# Fitting an antibody to a lysine-rich patch of UPF0235 protein KS4_10120

Lysines are awkward to bind: they are flexible, well hydrated and costly to bury. The site on UPF0235 protein KS4_10120, from Planctomycetota, presented several of them, mixed with aliphatic side chains, exposed backbone and a glutamate. The binder was an antibody Fv. All structures and binding effects described here came from computation, not measurement.

Target sequence: MTESPHIITQPDDTTLLVRIKVVPNASRTKIVGRLGDRIKIAVAAPPEAGKANKQIIALLAKTLKLPKKQIEIDTGHTQPQKTIRINTLTPATAHDLLKSHLKTK

Starting Fv: VH: QVQLQESGPGLVKPSQTLSLTCTVSAYSISSSRVWNWIRQHPGKGLEWIGYITNKGSTSYNPSLKSRVTISRDTSKNQFSLKLSSVTAADTAVYYCARESRKNVLASWGQGTTLTVSS VL: DIQMTQSPSSLSASVGDRVTITCRASQNIYQGLAWYQQKPGKVPKPLIYSATKLQSGVPSRFSGSGSGTDFTLTISSLQPEDVATYFCHQFRIDHETFGAGTKLELK

Numbering is sequential along each chain. H: and L: mark the binder's heavy and light chains, and unprefixed residues belong to the target. Each mutant was made from, and compared with, the best design so far, called the baseline.

In the starting model, H:Glu99 and L:Glu96 formed salt bridges with Lys69, while H:Val34 and H:Tyr51 lay against it. H:Arg33 paired with Glu72, and L:Asp94 rested on Pro67.

## CDR-H2 and the CDR3 loops

Predicted affinity following H:p.Ser57Ile/L:p.Phe91Asp turned out higher. H:Ser57 had made no steady contact, whereas the isoleucine packed against the target's Ile57 and Lys68. L:Phe91 had only grazed Pro67, whereas the aspartate formed a salt bridge with Lys69. The H:Thr58 backbone gained a hydrogen bond to Lys68, although the links from H:Arg33 to Glu72 and H:Asn103 to Gln70 were lost. Better packing, better charge pairing or both could have been responsible. This mutant became the baseline.

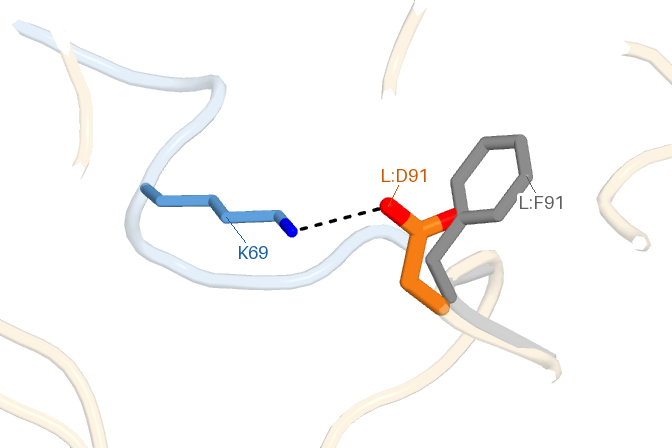
L:p.Phe91Asp beside Lys69, with the old side chain in gray, the new one in orange and the target residue in blue. Dashes in these pictures mark polar contacts in a single prediction; the discussion ignores those that don't recur across predictions.

The H:p.Ile57Ser/H:p.Arg101Pro mutant was predicted to bind far less strongly. Serine gave up the packing on the target's Ile57 and scarcely reached Lys68. Arginine and proline at H:101 both merely brushed Leu89, but proline may have strained CDR-H3, so I could not blame the lost packing alone.

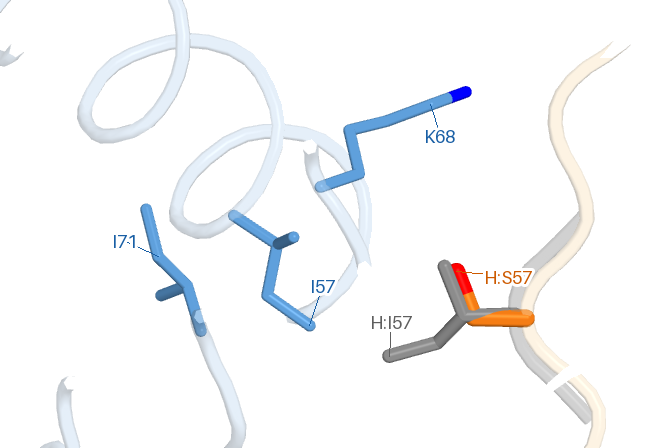
H:p.Ile57Ser with target residues Ile57, Lys68 and Ile71.

With H:p.Thr53Ile/L:p.Asp94Pro in place, computed binding was far weaker than for the baseline. H:Thr53 had lain against Lys69, and L:Asp94 had touched Pro67 and hydrogen-bonded to the Lys68 backbone. The mutant could not be placed reliably on the target, so crowding by isoleucine and loop distortion by proline remained guesses.

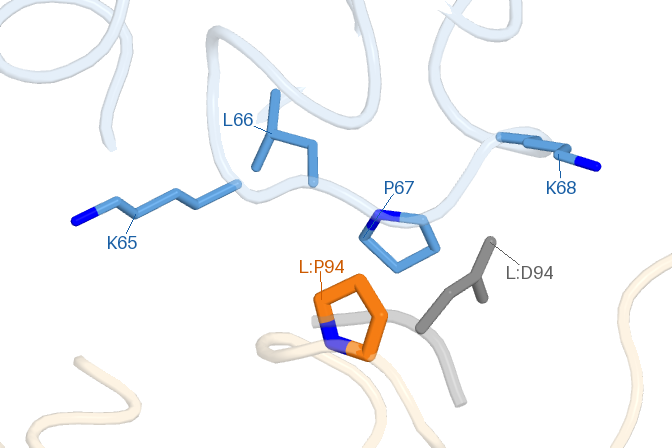
L:p.Asp94Pro with the target stretch from Lys65 to Lys68.

Given H:p.Lys55Asp, the binder was expected to bind the target better. The lysine had hardly touched Glu72, and the aspartate only skirted Lys54, Ile57 and Glu72. The pose shifted, however: H:Arg33 regained its salt bridge with Glu72 and hydrogen-bonded to the Ile71 backbone, while L:Asp94 lost its bond to Lys68. Reversing a positive charge near a basic surface plausibly let the Fv settle more favorably. The change was carried forward.

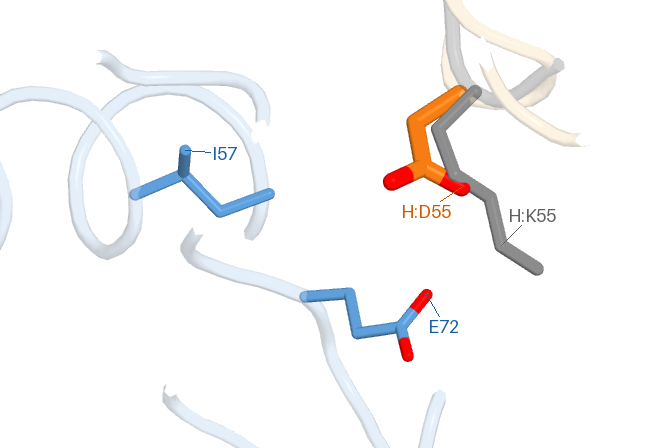
H:p.Lys55Asp near target Ile57 and Glu72, with the old binder laid onto the new pose.

## The light-chain loops and their heavy-chain neighbors

L:p.Glu96Asp made predicted binding weaker. The salt bridge with Lys69 survived, but H:Thr53 came away from Lys69, L:Ser50 left Leu89, and L:Arg92 exchanged a hydrogen bond to the Lys65 backbone for packing on Leu89. I inferred that the shorter acid reached the lysine only at its neighbors' expense.

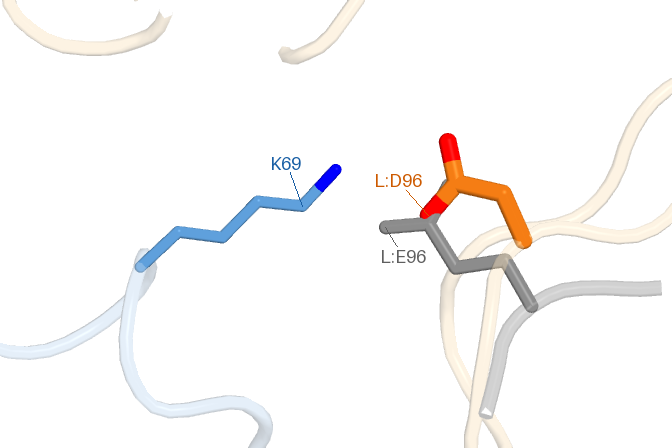
L:p.Glu96Asp with target Lys69.

Assessed for binding to the target, the L:p.Thr52Ser mutant was computed to do about as well as the baseline. Neither side chain made a lasting contact from this CDR-L2 position, so the missing methyl group presumably mattered little. The baseline kept threonine.

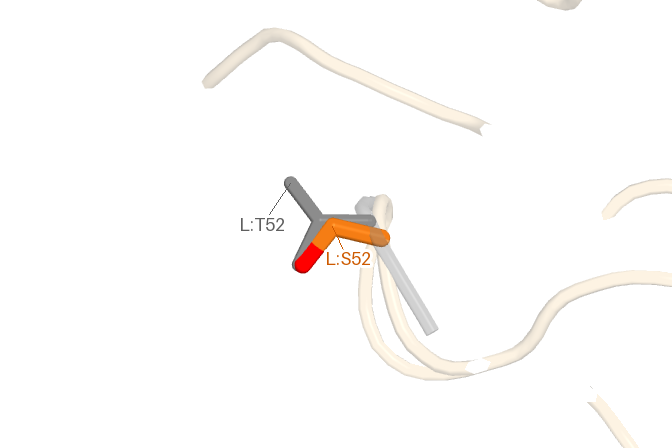
L:p.Thr52Ser, with no target residue close enough to be drawn.

Modelled affinity following H:p.Gly56Ala/L:p.Glu96Val turned out lower. Alanine, like the glycine before it, was at the very edge of contact with Lys54. Valine abolished the salt bridge from L:96 to Lys69. Elsewhere, H:Arg101 lost its pairing with Glu72 and light-chain contacts with Leu89 and Thr90 went, though H:Asn103 gained a hydrogen bond to Gln70. The missing carboxylate seemed the likelier cause, but this pair did not isolate it.

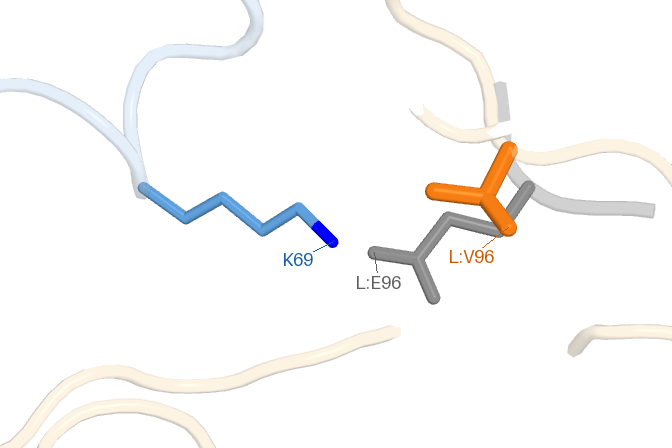
L:p.Glu96Val with target Lys69.

## Around Glu72 and Lys69

The H:p.Arg33Phe/L:p.Ser50Phe mutant was predicted to bind about as strongly as the baseline. H:Arg33 had paired with Glu72 and hydrogen-bonded to the backbone of Lys69 and Ile71; phenylalanine instead lay across Lys69, Gln70 and Glu72. L:Phe50 extended the serine's Leu89 contact to Thr90, and H:Asp55 found the Ile73 backbone. The new contacts may have offset the lost polar ones. Neither change was kept.

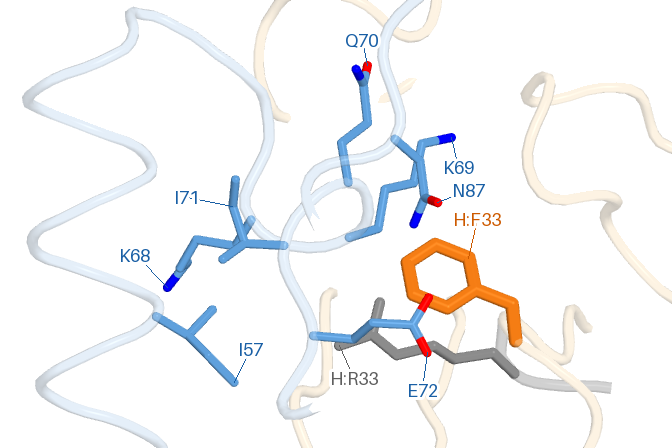
H:p.Arg33Phe among target residues including Lys69, Gln70, Ile71 and Glu72.

With L:p.Glu96Ser in place, modelled binding was weaker than for the baseline. Serine lost the salt bridge to Lys69 and found no stable partner. H:Arg33 also parted from Glu72, and new contacts from H:Asn103 to Gln70 and Thr88 evidently did not compensate. Together with aspartate and valine, this suggested that L:96 needed both the charge and the reach of glutamate.

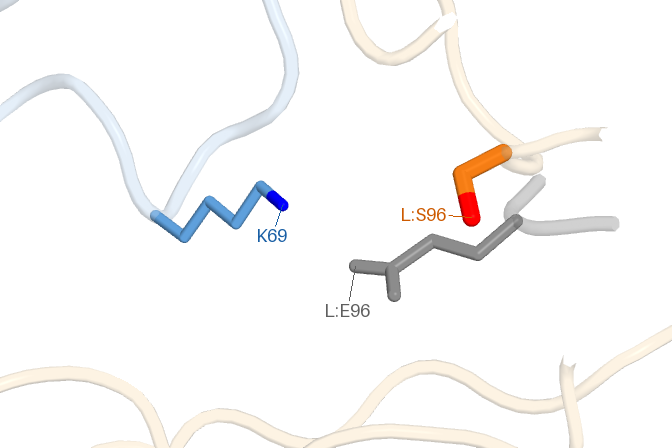
L:p.Glu96Ser with target Lys69.

Given H:p.Tyr51Asp/H:p.Arg101Lys, the binder was expected to bind far worse. H:Asp51 made a new salt bridge with Lys69, but gave up the tyrosine's ring and its hydrogen bond to the Lys69 backbone. H:Arg101 had paired with Glu72 while sitting near the like charge of Arg85; the lysine did neither and only grazed Asn87. H:Arg33 lost its Glu72 bridge too. Whichever change cost more, another acid at Lys69 did not rescue the pair.

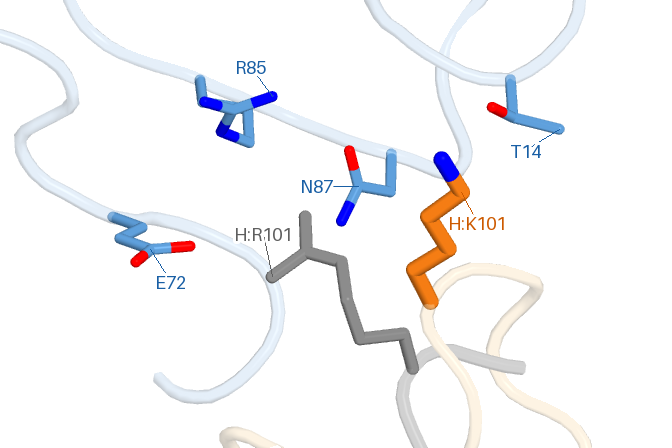
H:p.Arg101Lys with target Thr14, Glu72, Arg85 and Asn87.

H:p.Val34Asp made computed binding weaker. Valine had packed against Lys69, whereas aspartate hardly met it and formed no salt bridge. H:Glu99 also lost its packing on Lys69, and H:Arg33 its bond to Ile71. An unpaired carboxylate in already acidic surroundings probably paid for both desolvation and repulsion.

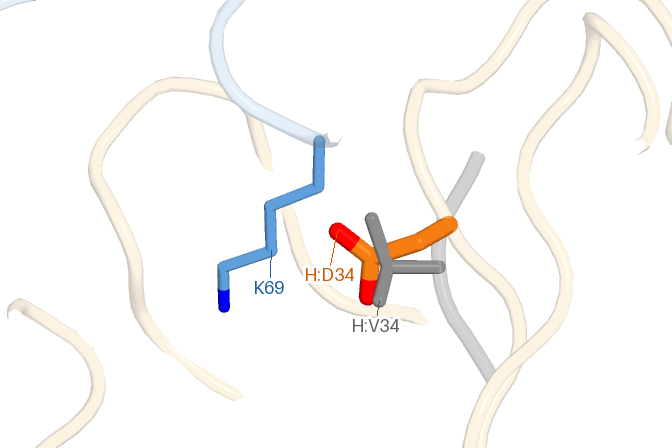
H:p.Val34Asp with target Lys69.

## From Pro67 across to Leu89

When its binding was assessed, the L:p.Asp94Ala mutant was predicted to roughly match the baseline. Aspartate had rested on Pro67, and alanine made no persistent contact, so that packing appeared dispensable. This hinted that the earlier H:p.Thr53Ile/L:p.Asp94Pro result involved more than removing the acid. Aspartate stayed.

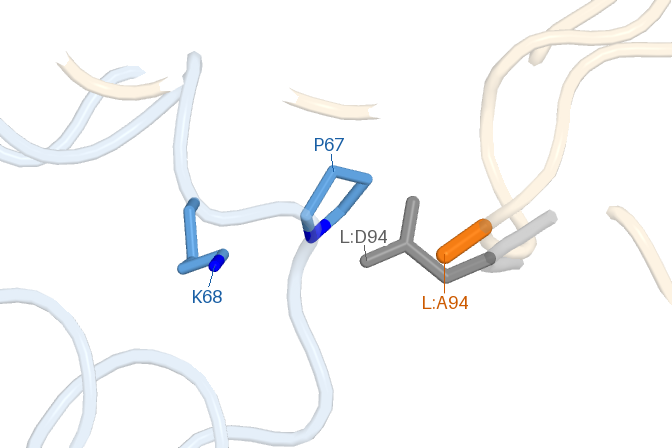
L:p.Asp94Ala with target Pro67 and Lys68.

Predicted affinity following H:p.Val34Thr/L:p.Gly32Glu turned out higher. Threonine, neutral and shaped like valine, preserved the packing on Lys69, and L:Glu32 lay against Leu89, which glycine had scarcely reached. L:Asp94 recovered its hydrogen bond to the Lys68 backbone, while L:Ser50 left Leu89 and H:Arg33 and H:Arg101 lost their salt bridges with Glu72. The contributions could not be separated, and both changes entered the baseline.

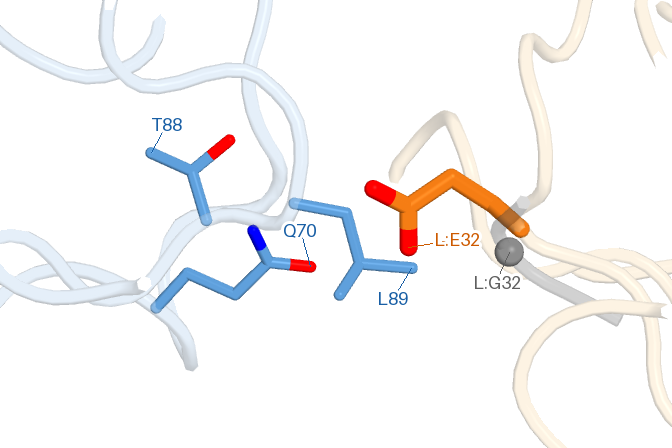
L:p.Gly32Glu with target Gln70, Thr88 and Leu89.

## Where the heavy and light chains meet

The H:p.Glu99Tyr/L:p.Asp91Tyr mutant was predicted to bind far less strongly. Both acids had formed salt bridges with Lys69. H:Tyr99 still packed against it and offered a hydrogen bond, but L:Tyr91 only brushed Pro67, Lys69 and Gln70. Bulky neutral rings were apparently poor substitutes for carboxylates around the ammonium group.

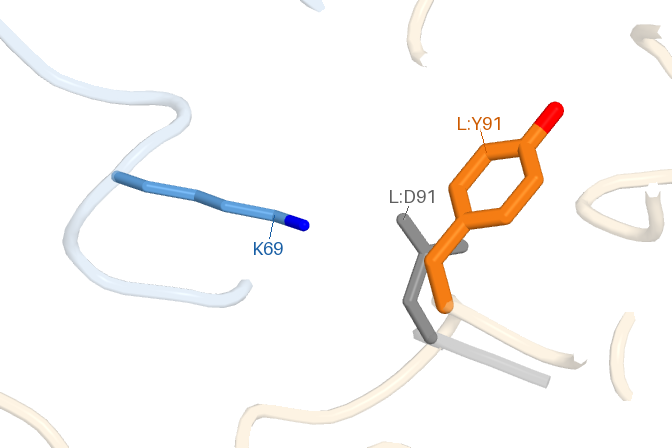
L:p.Asp91Tyr with target Lys69.

With L:p.Glu32Gly/L:p.Asp91Leu in place, computed binding was weaker than for the baseline. Glycine surrendered the packing on Leu89, and leucine replaced the salt bridge to Lys69 with a hydrogen bond from its own backbone. The bonds from H:Tyr51 to Lys69 and H:Thr58 to Lys68 also went, although H:Arg101 paired with Glu72 again. This fitted a preference for aspartate at L:91 without isolating it.

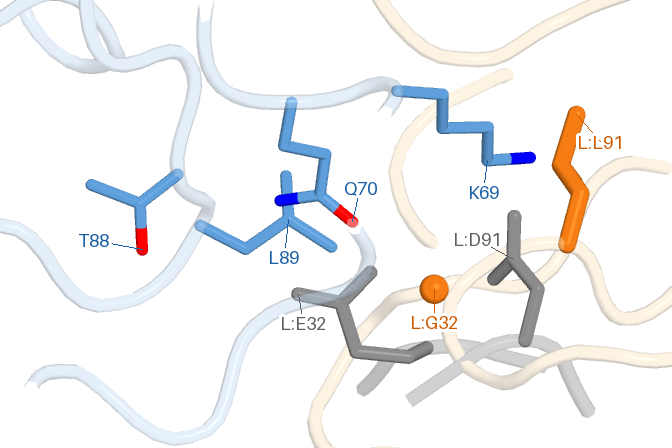
L:p.Asp91Leu and L:p.Glu32Gly with target Lys69, Gln70, Thr88 and Leu89.

## The interface as a whole

The best design carried H:p.Val34Thr/H:p.Lys55Asp/H:p.Ser57Ile/L:p.Gly32Glu/L:p.Phe91Asp. It was predicted to bind far better than the starting Fv, with a confidently modelled interface.

Final Fv: VH: QVQLQESGPGLVKPSQTLSLTCTVSAYSISSSRTWNWIRQHPGKGLEWIGYITNDGITSYNPSLKSRVTISRDTSKNQFSLKLSSVTAADTAVYYCARESRKNVLASWGQGTTLTVSS VL: DIQMTQSPSSLSASVGDRVTITCRASQNIYQELAWYQQKPGKVPKPLIYSATKLQSGVPSRFSGSGSGTDFTLTISSLQPEDVATYFCHQDRIDHETFGAGTKLELK

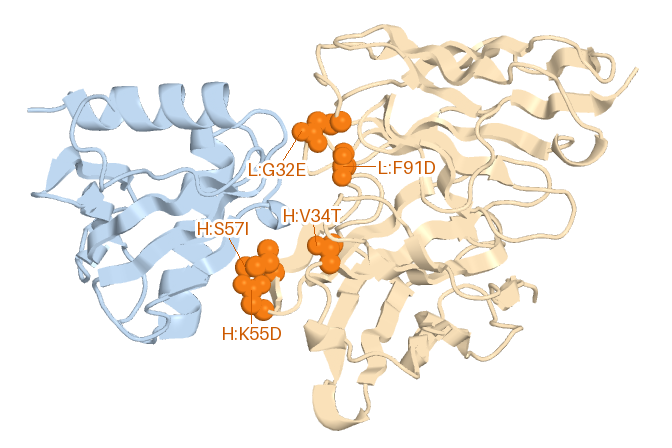
The whole final complex, with the target in pale blue, the binder in pale orange and the side chains that differ from the start as orange spheres.

The predictions favored a binder built around the target's Lys69. H:Glu99, L:Asp91 and L:Glu96 met its charge, with glutamate's length preferred at L:96, while H:Tyr51, H:Thr53 and a small branched residue at H:34 provided neutral walls. On the flanks, the favored designs had hydrophobic H:Ile57 against Lys54, Ile57 and Lys68, and a side chain at L:32 long enough to reach Leu89, though neither was tested alone. At H:55, aspartate was preferred to lysine.

The salt bridges to Glu72 appeared negotiable, and serine at L:52 and alanine at L:94 were tolerated. The predictions argued against shortening or neutralizing the acids around Lys69, against turning its neutral walls into further acids and, less certainly, against introducing proline into the CDR3 loops.